Nanobody mutations against UPF0102 protein CHY_1414

The target is UPF0102 protein CHY_1414 from Carboxydothermus.

Target sequence: MNRRELGQKWEELAEQYLRKKGYKILTRNYQIRGGEIDIVAQDGEFLVFIEVRFRSDISFGTPSETVNEKKKASLKKAIKVYIHENFLYHLQPRVDFIGIEQKDNRFFVNHYQNVLDF

Starting nanobody sequence: QVQLQESGGGSVQPGGSLTLSCAASGYTFDIFAMGWFRQAPGKENEGVAAIFITTGRITYADSVKGRFTISRDNAKDTVYLRMNSLKPEDTAIYYCASYVLDLALSTAEMYWGQGTQVTVSS

Backbone model:
């Protein structure tokens, strides 16, 4: 049966995954000039900045292989602004990637924690 | 496994109304989204409306905004699609779908109903 997936809302799937893992979702689709973050969440003492990726093929590179220096700089800028704007200096920042891969009616959630040094 | 049962389809004149329902049964606790797709003759499936269970967020296709309303009865694991101001281009088979998250396997799975026909014609 040829049916389209519900709304192409892989960020919503990532959010539900994180909520079920016990994360507190703070912000979605945070944007500033020169940077953006898909999901900001809290995992205990960690302030977690999550990038969500949906792949049309089954081959994901590792997070370190898919993040260039320009993207790292953009991410770090957005993170610094977020922390400053929300007075969250007491939490440990962490960057995670969530890759979502679809095969037929199944979605595989690959969660890579702490993929960038600060 | 989740099983989905649609009902409420039928024939109406342009400008008429119908309400579709979709009842979920089986292992329904981990459903995180339910919604409606439709397929008109000779066309691809398209998403119509969805509701995300834990957040309450709702989305609509642009072609149905303001005319269709999705809602959910939490006690019955049932979603409804109230369709007002129906047009001939709304003629399609309407399919219910659900997304179930399996945290242990880090997967989500989509389940489909069998479809219910909606026909809008003079």
């Amino acid at each position: 049966m040829n049916r389209r997936e519900l709304g192409q809302k892989w960020e919503e799937l990532a959010e539900q995954y994180l909520r079920k893992k016990g994360y507190k979702i703070l912000t979605r689709n945070y944007q500033i000039r020169g940077g953006e973050i898909d999901i900001v969440a809290q995992d205990g003492e960690f302030l977690v900045f999550i990038e969500v990726r949906f792949r049309s093929d089954i081959s994901f590179g590792t997070p370190s292989e898919t993040v260039n220096e320009k993207k790292k700089a953009s991410l770090k800028k957005a993170i610094k602004v977020y922390i400053h704007e929300n007075f969250l200096y007491h939490l440990q920042p962490r960057v995670d990637f969530i890759g979502i891969e679809q095969k037929d009616n199944r979605f595989f959630v690959n969660h890579y924690q702490n993929v960038l040094d600060f | 496994q989740v099983q989905l049962q649609e009902s409420g389809g039928g024939s109406v004149q342009p400008g008429g109304s119908l309400t579709l329902s979709c009842a979920a049964s089986g292992y329904t606790f981990d459903i995180f989204a339910m919604g409606w797709f439709r397929q008109a003759p000779g066309k691809e499936n398209e998403g119509v409306a969805a509701i995300f269970i834990t957040t309450g967020r709702i989305t609509y296709a642009d072609s149905v905004k303001g005319r269709f309303t999705i809602s959910r009865d939490n006690a019955k694991d049932t979603v409804y699609l109230r369709m007002n101001s129906l047009k001939p281009e709304d003629t399609a088979i309407y399919y219910c779908a659900s997304y179930v998250l399996d945290l242990a396997l880090s997967t989500a799975e989509m389940y489909w109903g069998q479809g219910t026909q909606v026909t809008v014609s003079s």

Every structure and binding outcome described here is a computational prediction, not a measurement.

1. What does S106A, in the binder's CDR3, do to the starting design? Result: Predicted affinity falls. S106 rests against target V109 and hydrogen bonds to it backbone to backbone. Alanine could make the same bond, but the mutant cannot be placed reliably on the target, so the contacts do not explain the loss. The starting design remains the baseline.

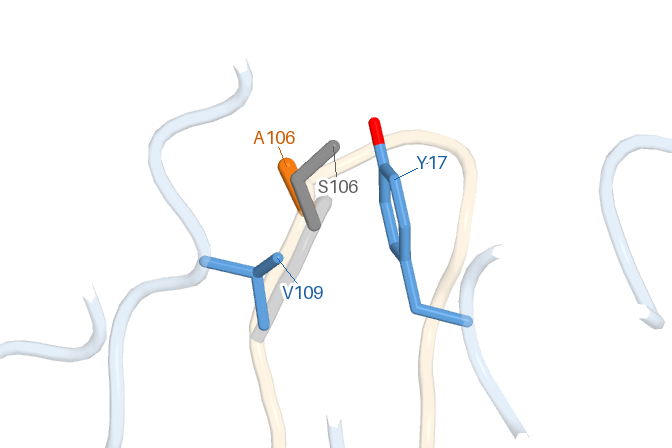
S106A beside target Y17 and V109, with the old side chain in gray, the new one in orange and target residues in blue. Here and below, any dashes link polar atoms that lie close in one sampled model; only those that persist from model to model count as bonds in the text.

2. How does F52H+R57F, in CDR2, compare with the baseline? Result: It underperforms in silico. F52 lies against target K9 and E12, while R57 forms salt bridges with target E12 and E15, close to the positive R19 and R28. The mutant's binding mode is uncertain. Phenylalanine removes the like-charge pairing but cannot form salt bridges, and histidine makes position 52 more polar, so either mutation could be responsible.

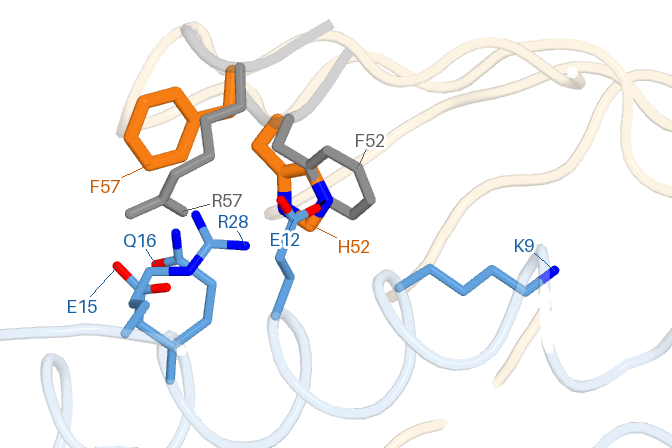
F52H+R57F with target K9, E12, E15, Q16 and R28.

3. What happens when T54R puts a long, positive side chain into CDR2? Result: The mutation is predicted to be damaging in this baseline. T54 hydrogen bonds to target Q16. No dependable complex emerges for the mutant, which leaves the arginine's contacts and the cause of the loss unknown.

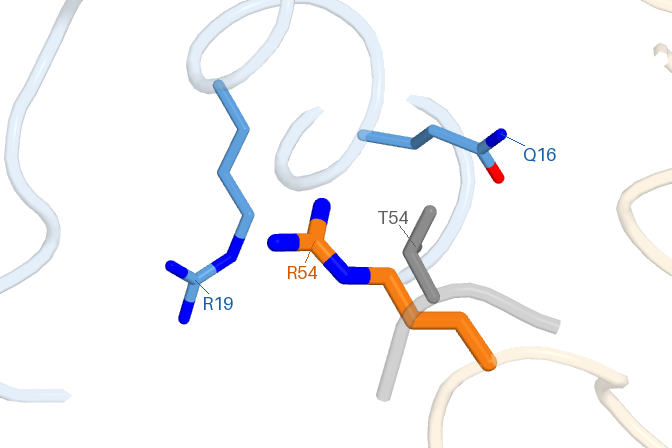
T54R near target Q16 and R19.

4. What is the effect of A97R, at the base of CDR3? Result: Predicted affinity is lower. A97 has no consistent contact with the target, and the mutant has no well-defined placement. A large charged residue here may disturb the support for the loop, though the contacts cannot confirm this.

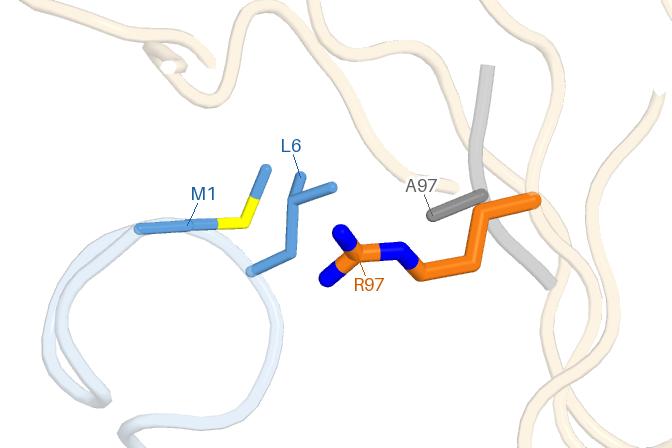
A97R with target M1 and L6.

5. How does the binder fare with two new aromatic residues in CDR3, S106Y+T107W? Result: Predicted affinity falls. In the baseline, S106 pairs with the backbone of target V109, and T107 touches target R106 and F108 on the same strand. The new contacts cannot be assigned with confidence. The rings may be too bulky for such a close approach, but their separate effects are unknown.

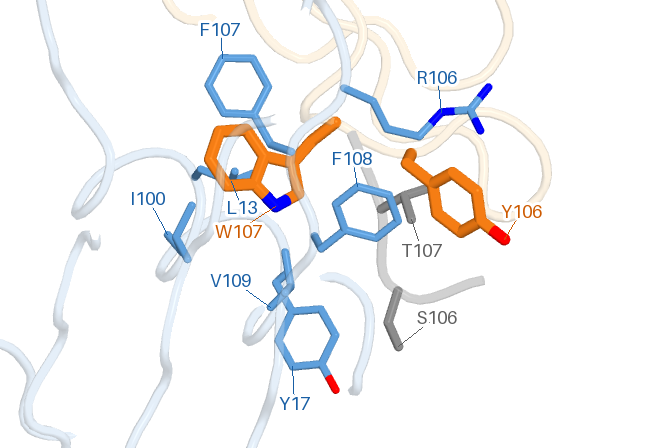
S106Y+T107W overlaid on the baseline pose, with target L13, Y17, I100, R106, F107, F108 and V109.

6. What follows from F52H+T107Y, which alters both CDR2 and CDR3? Result: The pair is predicted to be damaging. F52 meets target K9 and E12, and T107 meets target R106 and F108, whereas the mutant's position is unresolved. This mutant shares histidine 52 with mutant 2 and an aromatic 107 with mutant 5, so both features are suspect and neither is isolated.

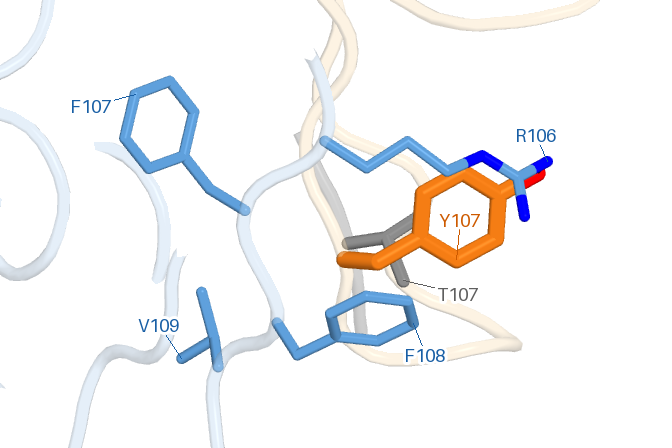
T107Y beside target R106, F107, F108 and V109.

7. How does L101I+S106F, in CDR3, perform? Result: It underperforms in silico. L101 sits against Q16 and K20 of the target helix, and S106 against target V109, but the mutant yields no trustworthy arrangement. As in mutant 5, a ring at 106 may crowd the strand, although isoleucine's different branching could also contribute.

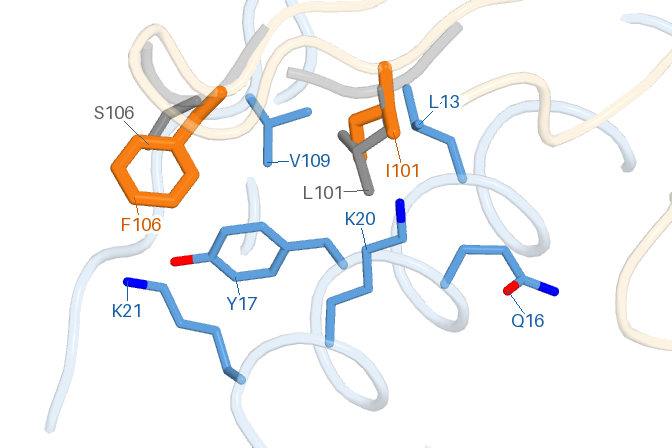
L101I+S106F with target L13, Q16, Y17, K20, K21 and V109.

8. What does shortening a CDR3 side chain through L103V do? Result: Predicted affinity rises, and this mutant becomes the baseline. L103 contacts target Y17, K20 and K21, while valine keeps only the lysines. Elsewhere, binder R57 loses its salt bridge to target E15. These losses do not account for the gain. One possibility is that a compact, beta-branched residue suits the loop's shape beside the helix.

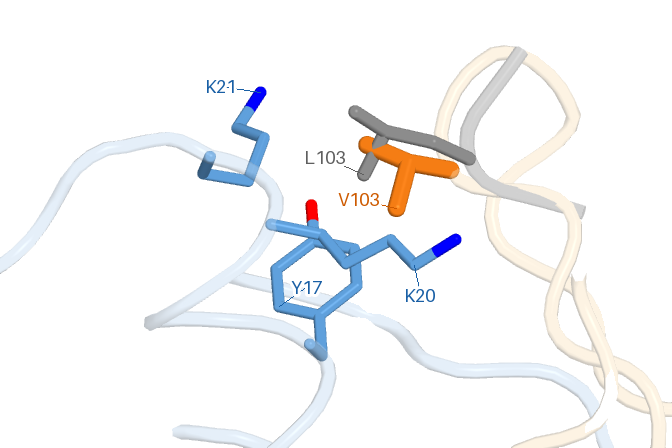
L103V against target Y17, K20 and K21.

9. With L103V in place, what is the effect of S106A+T107V? Result: The pair is predicted to be advantageous and joins the baseline. A106 retains the backbone hydrogen bond and packing with target V109, and V107 retains contact with target R106 and F108. Binder M110 no longer packs against target N105. Valine resembles threonine in shape but replaces its hydroxyl with a methyl, which plausibly suits the target's F108 ring. S106A alone underperforms in mutant 1, but the baseline differs there, so T107V cannot take sole credit.

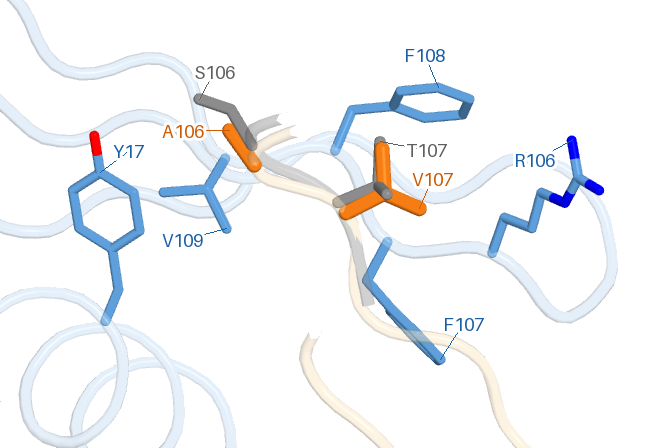
S106A+T107V with target Y17, R106, F107, F108 and V109.

10. How does F52S+A108P, spanning CDR2 and CDR3, compare? Result: Predicted affinity is far lower. In the baseline, F52 touches target E12, while A108 packs against target L13 and F107 and hydrogen bonds to the latter's backbone. The mutant has no convincing bound position. Proline lacks an amide hydrogen and restricts the backbone, so it probably disrupts strand pairing. Serine may also give up useful packing at 52.

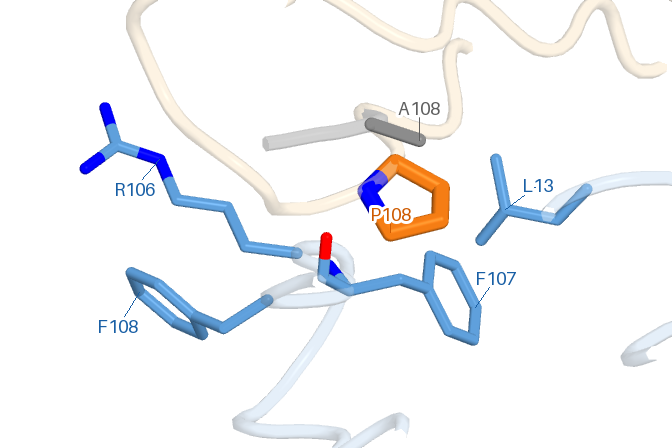
A108P overlaid on the baseline pose, with target L13, R106, F107 and F108.

11. What happens with F52L+T54R in CDR2? Result: This mutant outperforms the baseline in silico and replaces it. L52 touches target K9 as well as E12. Position 54 exchanges its hydrogen bond to target Q16 for salt bridges with target E12 and E15, despite the nearby R19 and R28. Binder R57 loses its bridge to target E12, and binder F32 loses contact with target Q16. Meanwhile, binder L101 gains packing with target L13, and binder M110 regains it with target N105. R54 appears to take over the acidic patch from R57. Since T54R alone underperforms in mutant 3, any benefit from it may depend on L52 or the CDR3 mutations.

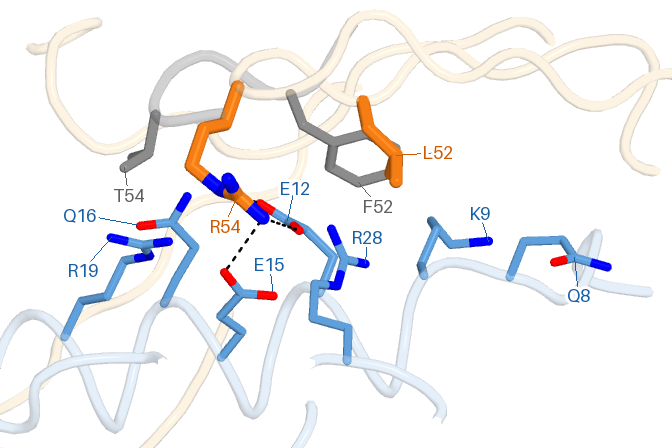
F52L+T54R with target Q8, K9, E12, E15, Q16, R19 and R28.

12. What comes of A33E+T55S, in CDR1 and CDR2? Result: Predicted affinity falls sharply. A33 rests against target K9, and glutamate adds a salt bridge to it. T55 only grazes target E12, whereas serine hydrogen bonds to it. Binder F32 also gains packing with target K9 and E12. However, binder Y99 loses contact with target K9, and binder R54 moves away from target R28 and trades its salt bridge to target E12 for a backbone hydrogen bond. The new polar contacts may not repay the displaced ones or the cost of stripping water from glutamate.

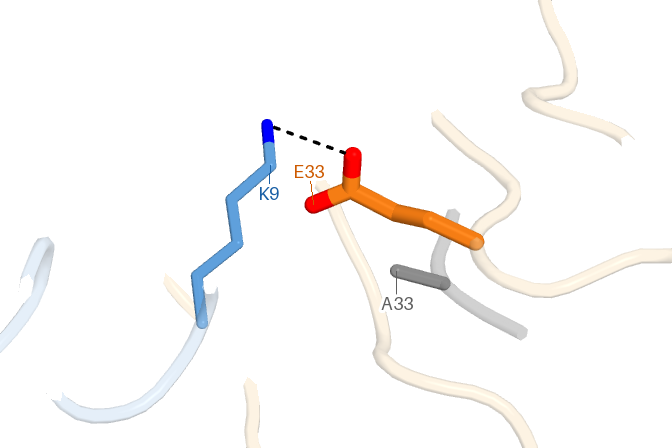
A33E beside target K9.

13. What does enlarging a CDR3 side chain through A108L do? Result: It is predicted to be damaging. Leucine keeps alanine's packing with target L13 and F107, along with the backbone hydrogen bond. Farther away, binder F32, T55 and R57 gain contacts with target E12, but binder R54 loses its salt bridge to that residue and binder Y99 leaves target K9. The extra bulk seems to shift the binder along the helix.

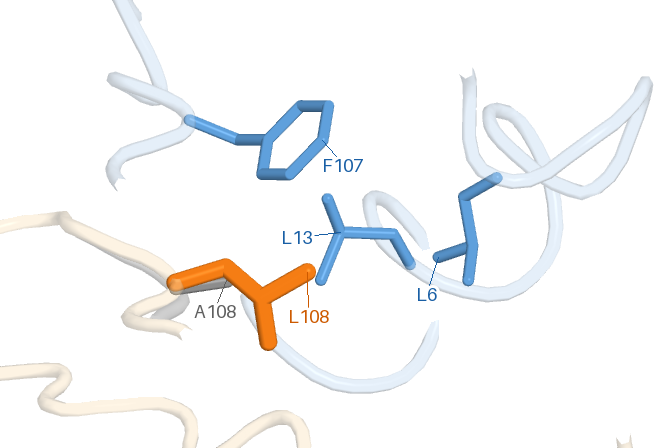
A108L with target L6, L13 and F107.

14. How does A33E+Y99D fare, with two acidic residues near target K9? Result: It underperforms in silico by a wide margin. A33 touches target K9, while Y99 in CDR3 hydrogen bonds to target E5 and lies against target E5, K9 and F107. The mutant cannot be positioned with confidence. Aspartate would remove the ring's packing and could repel target E5. A33E also appears in mutant 12, another large loss, so Y99D cannot be blamed alone.

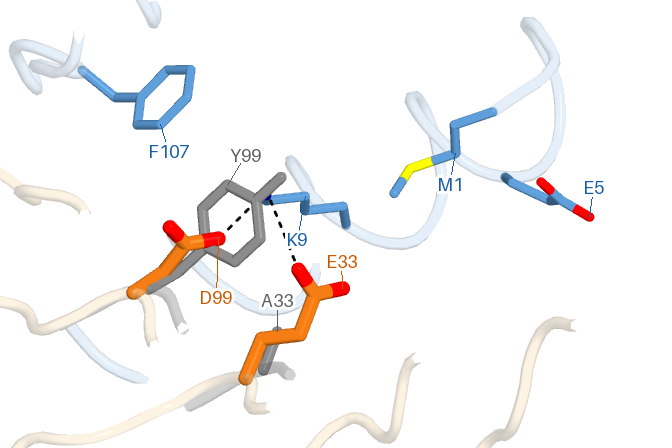
A33E+Y99D with target M1, E5, K9 and F107.

15. What is the effect of T55N in CDR2? Result: It is predicted to be tolerated, with little change, and the baseline keeps threonine. Both side chains only brush target E12, which suggests that neither contributes much to the interface.

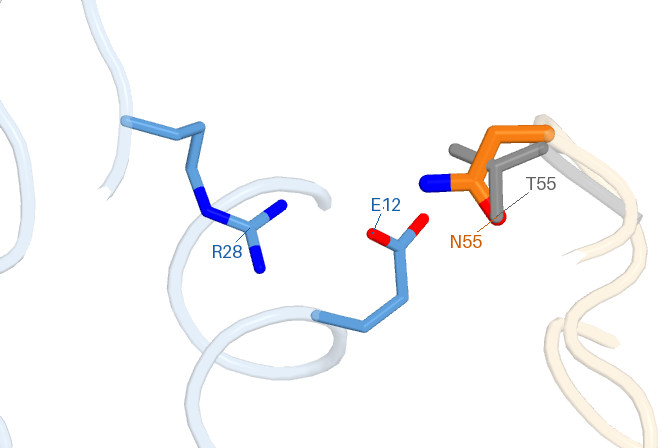
T55N near target E12 and R28.

16. How does the combination T55S+A108L compare with the baseline? Result: Predicted affinity is lower. S55 turns a glancing contact with target E12 into hydrogen bonding, and L108 preserves the contacts with target L13 and F107. Binder F32 gains packing with target E12. Binder R54 leaves target R28 to lie against target R19, losing its salt bridges to target E12 and E15. As in mutants 12 and 13, added hydrogen bonds do not appear to compensate for lost charge pairing.

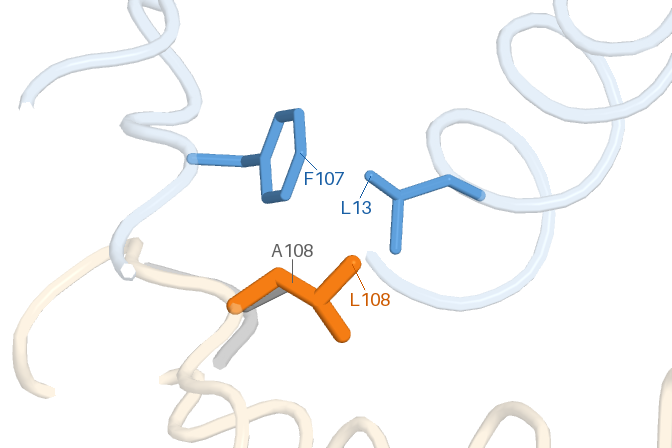
A108L beside target L13 and F107.

The best design overall is mutant 11, which carries F52L+T54R+L103V+S106A+T107V. Its predicted affinity is far higher than that of the starting design, and its interface is modelled with moderate confidence.

Final sequence: QVQLQESGGGSVQPGGSLTLSCAASGYTFDIFAMGWFRQAPGKENEGVAAILIRTGRITYADSVKGRFTISRDNAKDTVYLRMNSLKPEDTAIYYCASYVLDVALAVAEMYWGQGTQVTVSS

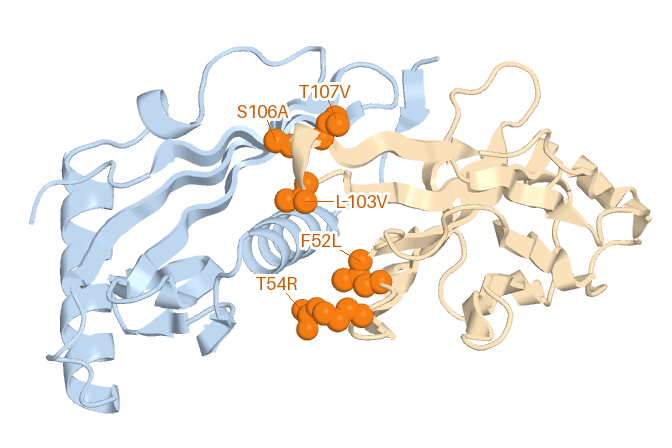
The whole final complex, with the target in pale blue, the binder in pale orange and the side chains that differ from the start as orange spheres.

The predictions favor a CDR3 that pairs with the target's backbone, with binder A106, A108 and M110 bonding to target V109, F107 and N105, respectively. Compact side chains suit this stretch: alanine at 106 together with valine at 107, and alanine at 108. Alongside them, binder E109 forms a salt bridge with target R106.

Along the target helix, the predictions favor nonpolar packing from binder F32, A33, L52, L101 and V103, with binder Y99 spanning target E5, K9 and F107. Binder R54, introduced together with L52, pairs with target E12 and E15, and binder D30 pairs with target K20. Framework residues F37 and N45 to G47 hold the target's N-terminal segment, while binder position 55 accepts threonine or asparagine.

The predictions argue against leucine at 108 and arginine at 97. On evidence from combined mutations only, they also disfavor proline at 108, aromatic residues at 106 or 107, histidine or serine at 52, serine at 55, and acidic residues at 33 or 99. New polar contacts appear to be a poor exchange when binder R54 loses its salt bridges or binder Y99 its packing.